Scientist: The target is an SCP domain-containing protein from the willow Salix viminalis, and the binder is a 69-residue minibinder.
Target sequence: MRWSSTVAAFARNYTNGLRRRCRMVHSSGPYGENLAWGSADLAGTAAVKMWVDEWRYYDYDSNSCAGGECMHYTQVVWRKSVRLGCAKVRCNNGGTIISCNYDPPGNIKGERPYEFKSSS
Starting design: EEEEEEEEEEEEARSFVATIIPEIRKKGHPMKKEVYEKILAQARALQAADREEAERRRRRRRGLKVRAQ

Predicted starting complex, target first:
């Protein structure tokens, strides 16, 4: 997965529009999208940890979430998403919104984010 | 130098990802290399965003000289 300045420009432009209200509202753009919010400064690495920690709720065999949300994790690791662009913005009220956009979008119904070889 | 800075940034990203991934591996799910690379790319992007925001805050403080003398 590689950085795309096009996808990042979309993320920057969209999150700039969120600064006034500082609410996590998904864009209607053509990309997959992970959002994070904090009431003060939110570290980008904290956002990554929150999204990736959802691995605990992802059940590969059933391709479903159990015990909590898992779709931020599945988007991060989505095999077919090959372009990434992110933006971090400080809102007018002092909060933070972080957005990452993914192209092609992941979390396609009925598809798994990755495939394990039947293994061992 | 830029080359040394990039190596430090990559090492920082790998170090951060290592704090997350050992827990996954301890639960008996071997992490596929492709999944690791995805997480690493994500971490690189947001560590860079953190550094960029910190730099913007420093520039705003310097450029926003509210103290006229």
């Amino acid at each position: 997965m590689r950085w795309s300045s096009t996808v990042a420009a979309f993320a920057r432009n969209y999150t700039n529009g969120l600064r006034r209200r500082c609410r996590m509202v998904h864009s209607s753009g053509p990309y997959g999208e992970n959002l994070a919010w904090g009431s003060a400064d939110l570290a980008g690495t904290a956002a990554v940890k929150m999204w990736v920690d959802e691995w605990r709720y992802y059940d590969y065999d059933s391709n479903s979430c159990a015990g909590g949300e898992c779709m931020h994790y599945t988007q991060v690791v989505w095999r077919k998403s090959v372009r990434l662009g992110c933006a971090k913005v400080r809102c007018n009220n002092g909060g933070t919104i972080i957005s990452c956009n993914y192209d092609p979008p992941g979390n396609i119904k009925g598809e798994r984010p990755y495939e394990f070889k039947s293994s061992s | 130098e830029e080359e040394e800075e990039e190596e430090e940034e990559e090492e920082e990203a790998r170090s951060f990802v290592a704090t997350i991934i050992p827990e996954i591996r301890k639960k008996g799910h071997p992490m596929k290399k492709e999944v690791y690379e995805k997480i690493l790319a994500q971490a690189r992007a947001l560590q860079a965003a953190d550094r960029e925001e910190a730099e913007r805050r420093r520039r705003r403080r310097r450029g926003l000289k509210v103290r006229a003398q």
Where on the target does the binder sit?

Colleague: On a largely greasy surface. Target helices supply V48, W51, V52, W55, V76 and V77, and strands supply L84, C86, I98, C100 and Y102. Charged residues such as R56, D61 and K88 lie around them, with Y114 and F116 on a loop. The binder covers this with two helices: F16, I20 and I24 on the first, and a long run from V35 onward on the second. Every structure and every binding effect we discuss is a computer prediction, not a laboratory measurement.

Scientist: The first trial is V35H/Q42D/D50E, all on helix 2. V35 touches the target's V77 and Y114. Q42 touches V48, W51 and V76 and hydrogen-bonds to Y102. D50 forms a salt bridge with K88 and a hydrogen bond to the backbone of G44. What happens?

Colleague: Predicted binding is reduced, so the starting design stays the best. H35 keeps V35's contacts, E50 keeps the salt bridge, and D42 keeps the Y102 bond but loses W51. That lost contact may matter, though the three mutations can't be separated.

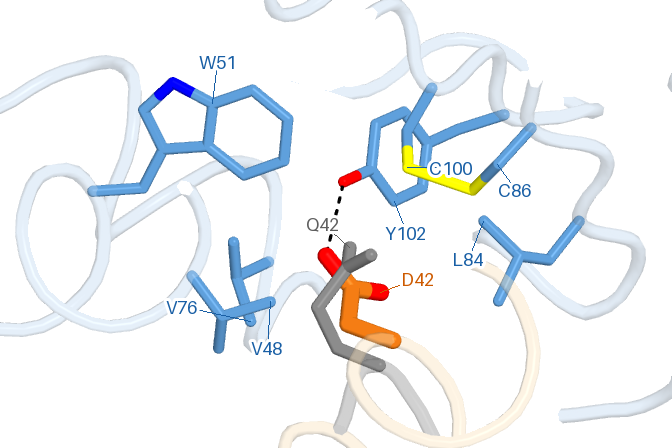
Close-up of Q42D, with the old side chain in gray, the new one in orange, and target residues including V48, W51, V76 and Y102 in blue. Each close-up shows one of several predicted models, with close polar atoms joined by dashes; only those that persist from model to model count as bonds in the text.

Scientist: Next, from the same design, K27R/P30K/Q47L/A49V. K27 lies against the target's W55, with R56's like charge nearby. P30 just grazes F116, Q47 meets T45, and A49 makes only slight contact with K88.

Colleague: The modelled interface improves, and all four mutations carry forward. R27 stays on W55, L47 stays on T45, and K30 finds no steady partner. V49 now reaches C86 as well as K88. The larger greasy side chain at 49 plausibly helps, but the credit belongs to the set.

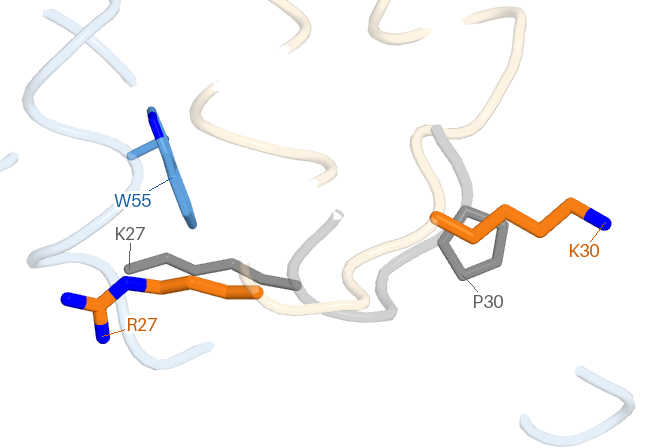
Close-up of K27R and P30K beside the target's W55.

Scientist: Then D50F/K65V/V66Q. D50 still holds K88 and the backbone of G44. K65 bonds with S39 through its backbone, and V66 touches L42 and M50.

Colleague: It ranks far worse and is dropped. F50 rests on A43 and G44, but the salt bridge and the hydrogen bond are gone. V65 and Q66 largely keep their neighbors. A likely reason is that an uncharged ring can't pair with K88.

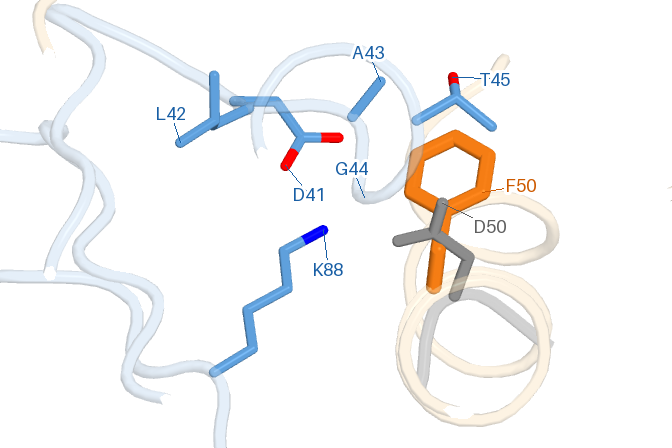
Close-up of D50F with target residues including A43, G44 and K88.

Scientist: What about I20M/E53D/K65A? I20 lies on the target's V52. E53 has salt bridges to K88 and R90, with D41's like charge close by.

Colleague: Predicted binding is essentially unchanged, so the best design so far stays. M20 adds K49 to V52, D53 keeps K88 but loses R90, and A65 loses the S39 contact. Small gains and losses may cancel, or these positions may simply matter little.

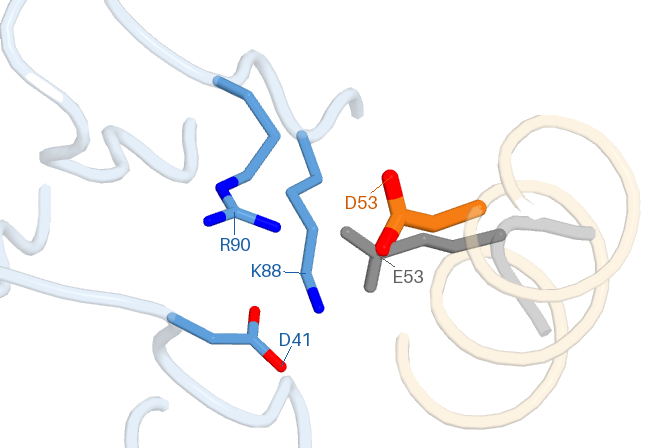
Close-up of E53D with the target's D41, K88 and R90.

Scientist: Now K38L/A41E/L47F/R59N. K38 touches the target's M1, V77 and R79, and its side chain hydrogen-bonds to the backbone of W78, R79 and S81. A41 sits on M1, L47 on T45, and R59 on nothing steady.

Colleague: Predicted binding is weaker, and the set is rejected. L38 keeps the side-chain contacts but can't make the hydrogen bonds. E41 hardly meets M1, F47 still meets T45, and N59 touches nothing. The lost bonds at 38 are a reasonable suspect.

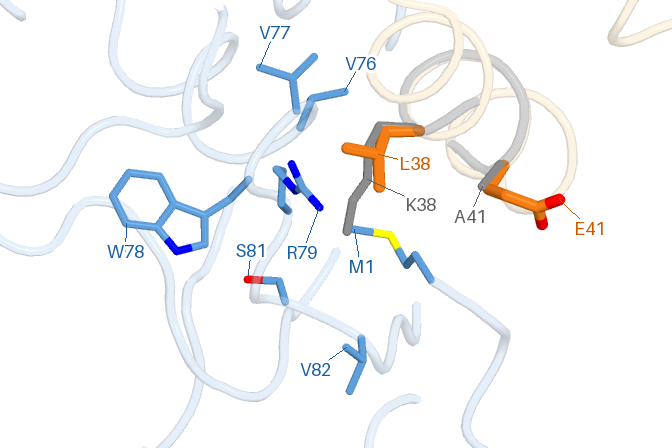
Close-up of K38L and A41E with target residues including M1, V77, W78, R79 and S81.

Scientist: And Q42K/D50Q/R60H/R62K? Q42 and D50 hold the contacts we've described, R60 lies near R90's like charge, and R62 just brushes A40.

Colleague: It ranks far worse, and the best design stays. The prediction gives no pose reliable enough to read contacts from, so they can't explain the drop.

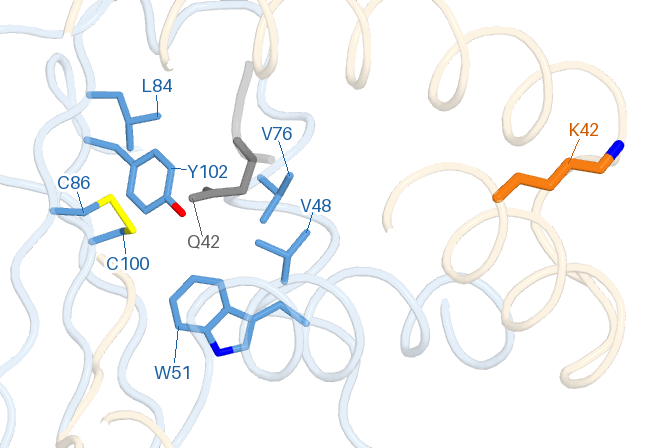
Close-up of Q42K, the variant laid onto the earlier design's pose, with target residues including V48, W51, V76 and Y102.

Scientist: Next is F16G/L47Y/L64R/R67Y. F16 lies on the target's T45 and V48, L47 on T45, and L64 on A40 and D41. R67 has only slight contacts.

Colleague: The modelled interface deteriorates badly, so nothing carries forward. G16, R64 and Y67 have no steady contact, and Y47 only grazes T45. Glycine has no side chain to replace F16's greasy ring, which probably contributes.

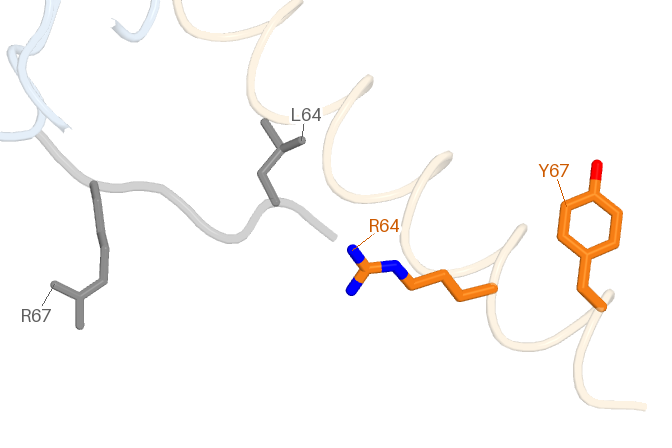
Close-up of L64R and R67Y, the old binder laid onto the new pose, with no target residue close enough to be drawn.

Scientist: F16 comes up again in F16I/R62E/L64K/K65E. The old residues touch what they did before.

Colleague: This ranks worse, though not drastically, and is set aside. I16 keeps T45 but loses V48, while E62, K64 and E65 touch nothing steadily. Isoleucine is greasy but smaller than phenylalanine, which may explain part of the loss.

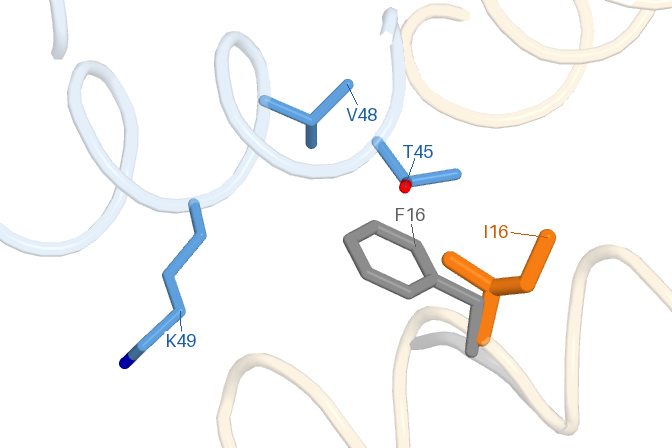
Close-up of F16I with the target's T45, V48 and K49.

Scientist: Then K32H/K38N/A45M/E53Y. K32 lies against the target's F116, and A45 against W3 and L84. K38 has its backbone bonds, and E53 its salt bridges.

Colleague: Predicted binding is reduced, and the best design so far holds. H32 stays on F116 and M45 adds R2. N38 bonds to the backbone of V77 and W78 but loses R79 and S81. Y53 touches K88 without a salt bridge. The shorter reach at 38 and the lost charge at 53 are both possible causes.

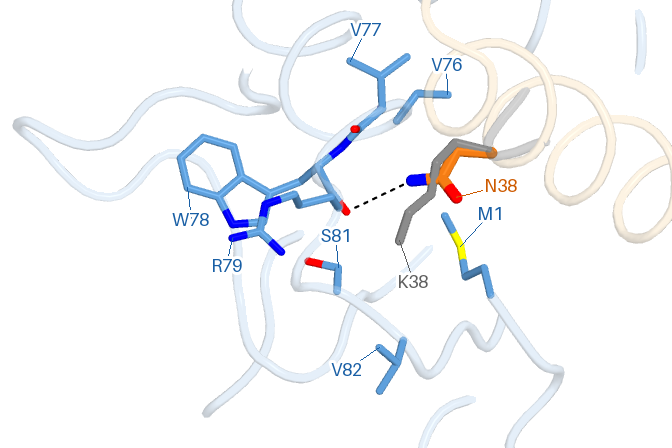
Close-up of K38N with target residues including M1, V77, W78, R79 and S81.

Scientist: Now K32A/E34T/Q42D. K32 is on F116, E34 has no steady contact, and Q42 touches V48, W51, V76 and Y102. Q42D already appeared in the first trial.

Colleague: This time predicted binding is stronger, and all three mutations carry forward. The binder's pose shifts. A32 meets Y114, T34 touches nothing, and D42 keeps its Y102 bond. F16 gains K49, and H29 gains W55 and Y58, while I20 loses V52 and E53 its salt bridge. The new aromatic contacts at H29 may help, but no single mutation can be credited.

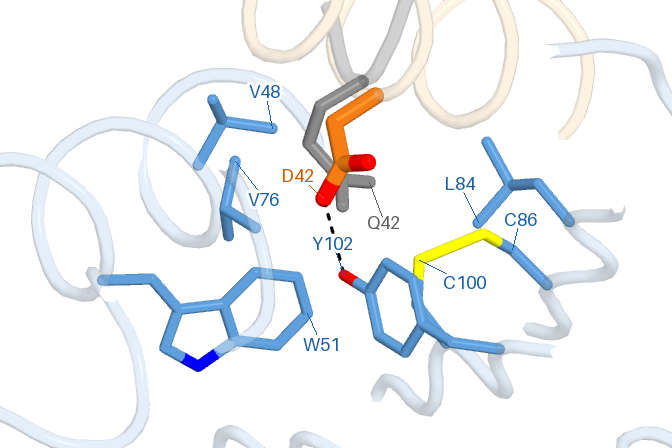
Close-up of Q42D with target residues including V48, W51, V76 and Y102.

Scientist: From that new best, F16D/R27Y/K30F/A45H. F16 covers T45, V48 and K49. R27 is on W55, and A45 on W3 and L84. K30 now has a salt bridge to the target's D61 and a backbone hydrogen bond to Y114.

Colleague: It ranks far worse and goes no further. D16 touches nothing steadily, Y27 moves to V52 and D53, and F30 lies on W55 without the D61 bridge. H45 spreads over W3, L84, G85 and C86, but H29 loses W55 and Y58. A charge in F16's greasy place and the lost salt bridge both look costly.

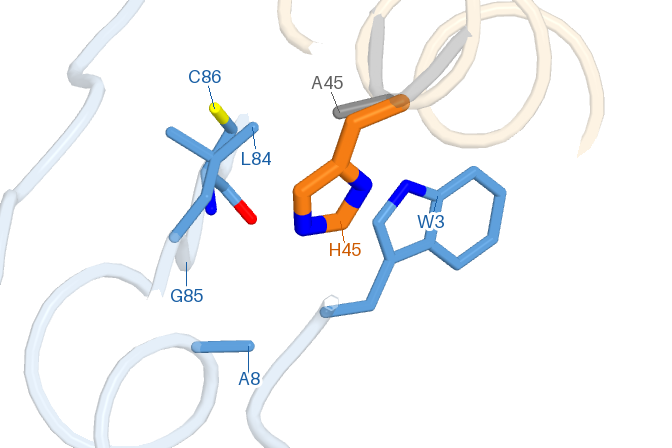
Close-up of A45H with target residues including W3, L84, G85 and C86.

Scientist: What about F16Q/I20T/I24V, all on helix 1? I20 only skims V52, and I24 lies on W55.

Colleague: Predicted binding is much weaker, so the best design is unchanged. Q16 keeps only T45, T20 touches K49, and V24 scarcely reaches W55. H29 also loses W55, Y58 and Y73. Less greasy surface along this helix is the likely reason.

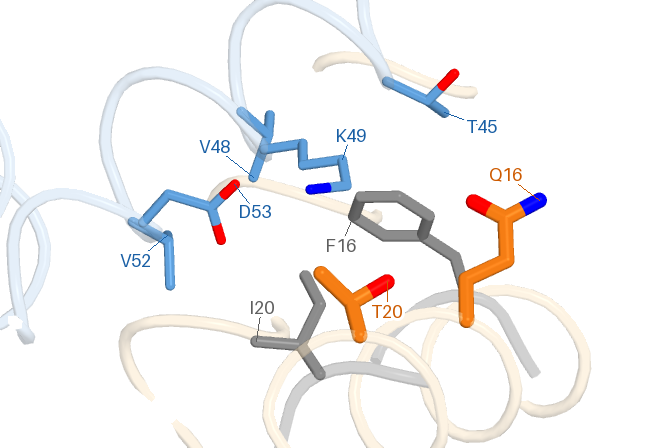
Close-up of F16Q and I20T with target residues including T45, V48, K49 and V52.

Scientist: Next, I24T/A32E/K38E/D42Y. I24 is on W55, A32 on Y114, K38 on its backbone partners, and D42 on V48, V76 and Y102.

Colleague: Again it ranks far worse, and again nothing is kept. The pose shifts. T24 and E32 have no steady contact, and E38 loses its backbone bonds. Y42 gains W51, L84 and C100, yet H29 loses its partners. More contact at 42 evidently doesn't make up for the rest.

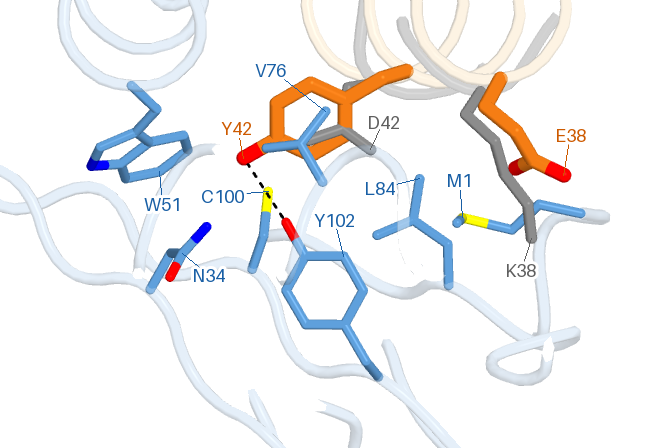
Close-up of D42Y and K38E with target residues including M1, W51, V76 and Y102.

Scientist: And A41W/D50Y/E53Q? A41 is on M1, D50 on K88 and the backbone of G44, and E53 on K88.

Colleague: The modelled interface is worse, so the mutations are discarded. W41 turns to R2, and Y50 and Q53 make only slight contact with K88. Tyrosine has no negative charge to pair with K88, a plausible cause.

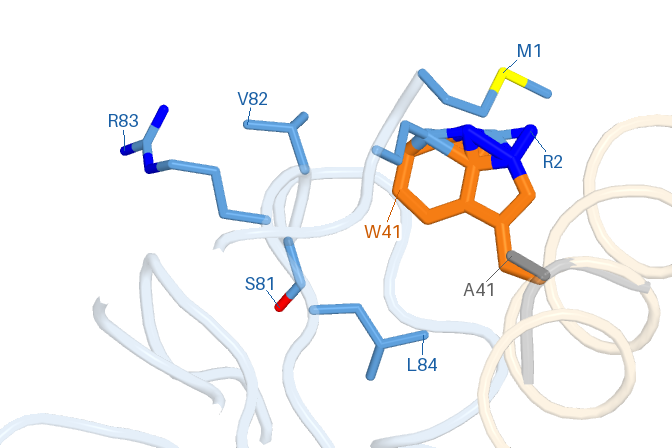
Close-up of A41W with target residues including M1, R2 and L84.

Scientist: Then V35H/D50E/E53Q. The first two were also in the first trial, and E53Q was in the last one. V35 is on V77 and Y114.

Colleague: Here predicted binding is improved, and the set becomes the new best. H35 hydrogen-bonds to the target's Y73 and still meets V77 and Y114. E50 keeps K88 and the G44 backbone, and Q53 bonds to the backbone of K88. L46 loses V48. The added polar bonds may be the benefit. The earlier failures show how much a mutation's company and the pose around it matter.

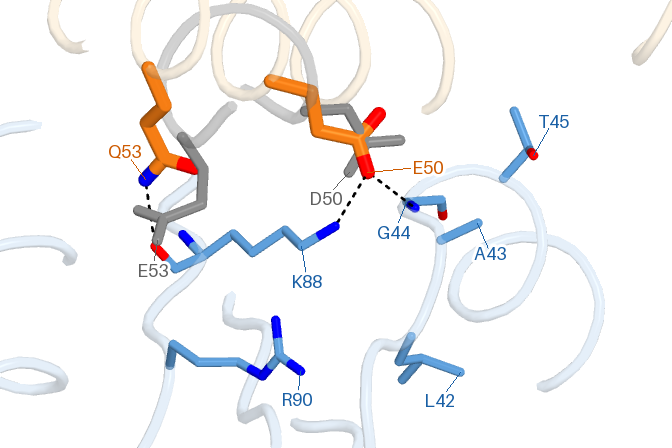
Close-up of D50E and E53Q with target residues including G44, K88 and R90.

Scientist: Now H29V/L40H/E52D. H29 touches W55 and Y58 and hydrogen-bonds to Y73 and Y114. L40 and E52 have no steady contact.

Colleague: It ranks far worse and isn't adopted. None of the three new residues touches the target steadily, and K30 loses D61 and Y114 too. Valine's side chain can't hydrogen-bond as histidine's can, which probably hurts.

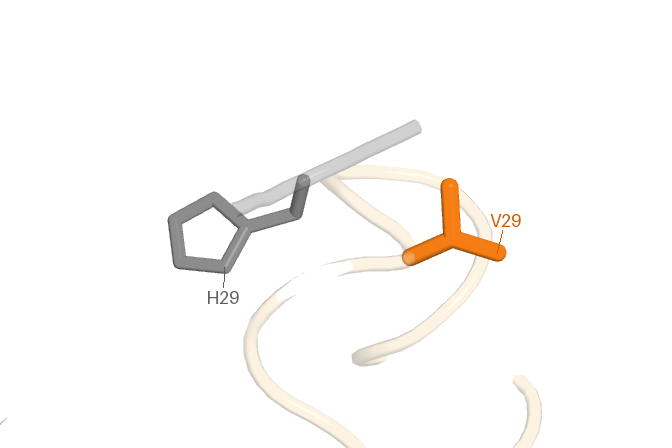
Close-up of H29V, the old binder laid onto the new pose, with no target residue close enough to be drawn.

Scientist: And I24K/A32G/V49A/E50R? I24 is on W55, A32 on Y114, V49 on W3 and A87, and E50 on K88.

Colleague: Predicted binding is far weaker, so the best design so far stands. No trustworthy pose comes out, so contacts can't settle why. E50R does put a positive charge where the earlier design faces K88, which makes it a suspect.

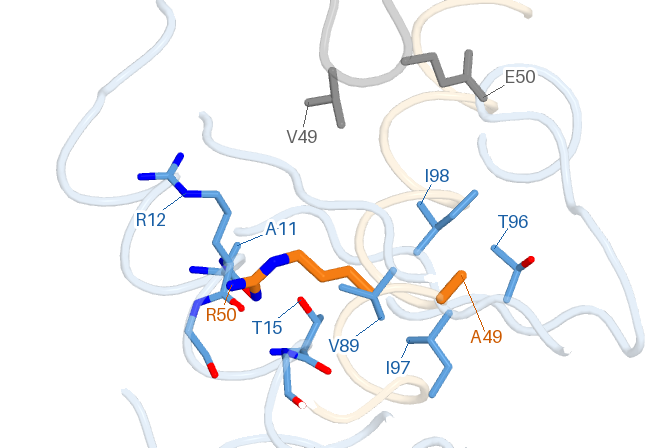
Close-up of E50R and V49A, the variant laid onto the earlier design's pose, with nearby target residues including R12, V89 and I97.

Scientist: So which design ends up best?

Colleague: The one that took on V35H/D50E/E53Q. It is predicted to bind far better than the starting design, with a confident modelled interface, but whether it really binds is unknown.
Final design: EEEEEEEEEEEEARSFVATIIPEIRKRGHKMAKTHYEKILADARALLAVEREQAERRRRRRRGLKVRAQ

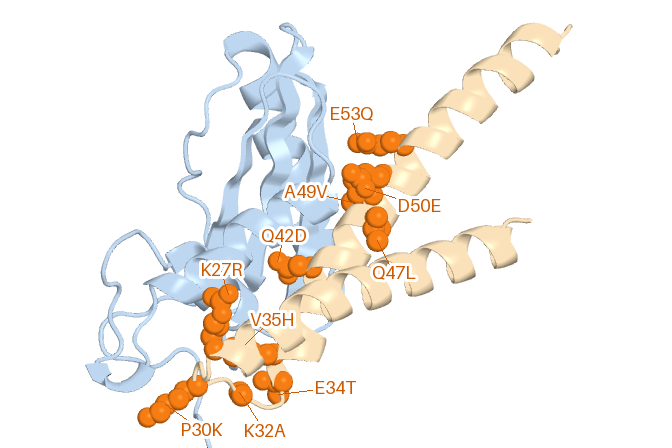
The whole final complex, target in pale blue and binder in pale orange, with the side chains that differ from the start as orange spheres.

Scientist: What does this target want from a binder?

Colleague: The predictions favor a large greasy residue at 16, against T45 and V48: G, I, D and Q all rank worse there. They favor isoleucine at 24, on W55, over V, T or K. H29 and K30 appear to work together around W55, Y73, D61 and Y114. K38 suits the backbone of W78, R79 and S81, and L, N and E all lose some of those bonds. Position 50 wants a negative charge for K88, since F, Q, Y and R all sit in losing sets. Small alanines at 41 and 45 outlast every larger replacement tried.

Other positions are less clear. D42 and H35 are in the final design, yet both also appear in a losing set, and 53 tolerates several polar residues. What to avoid is polar or charged residues in the greasy spots at 16 and 24, and loss of the charge at 50. Since mutations always came in groups, these are leanings, not proofs.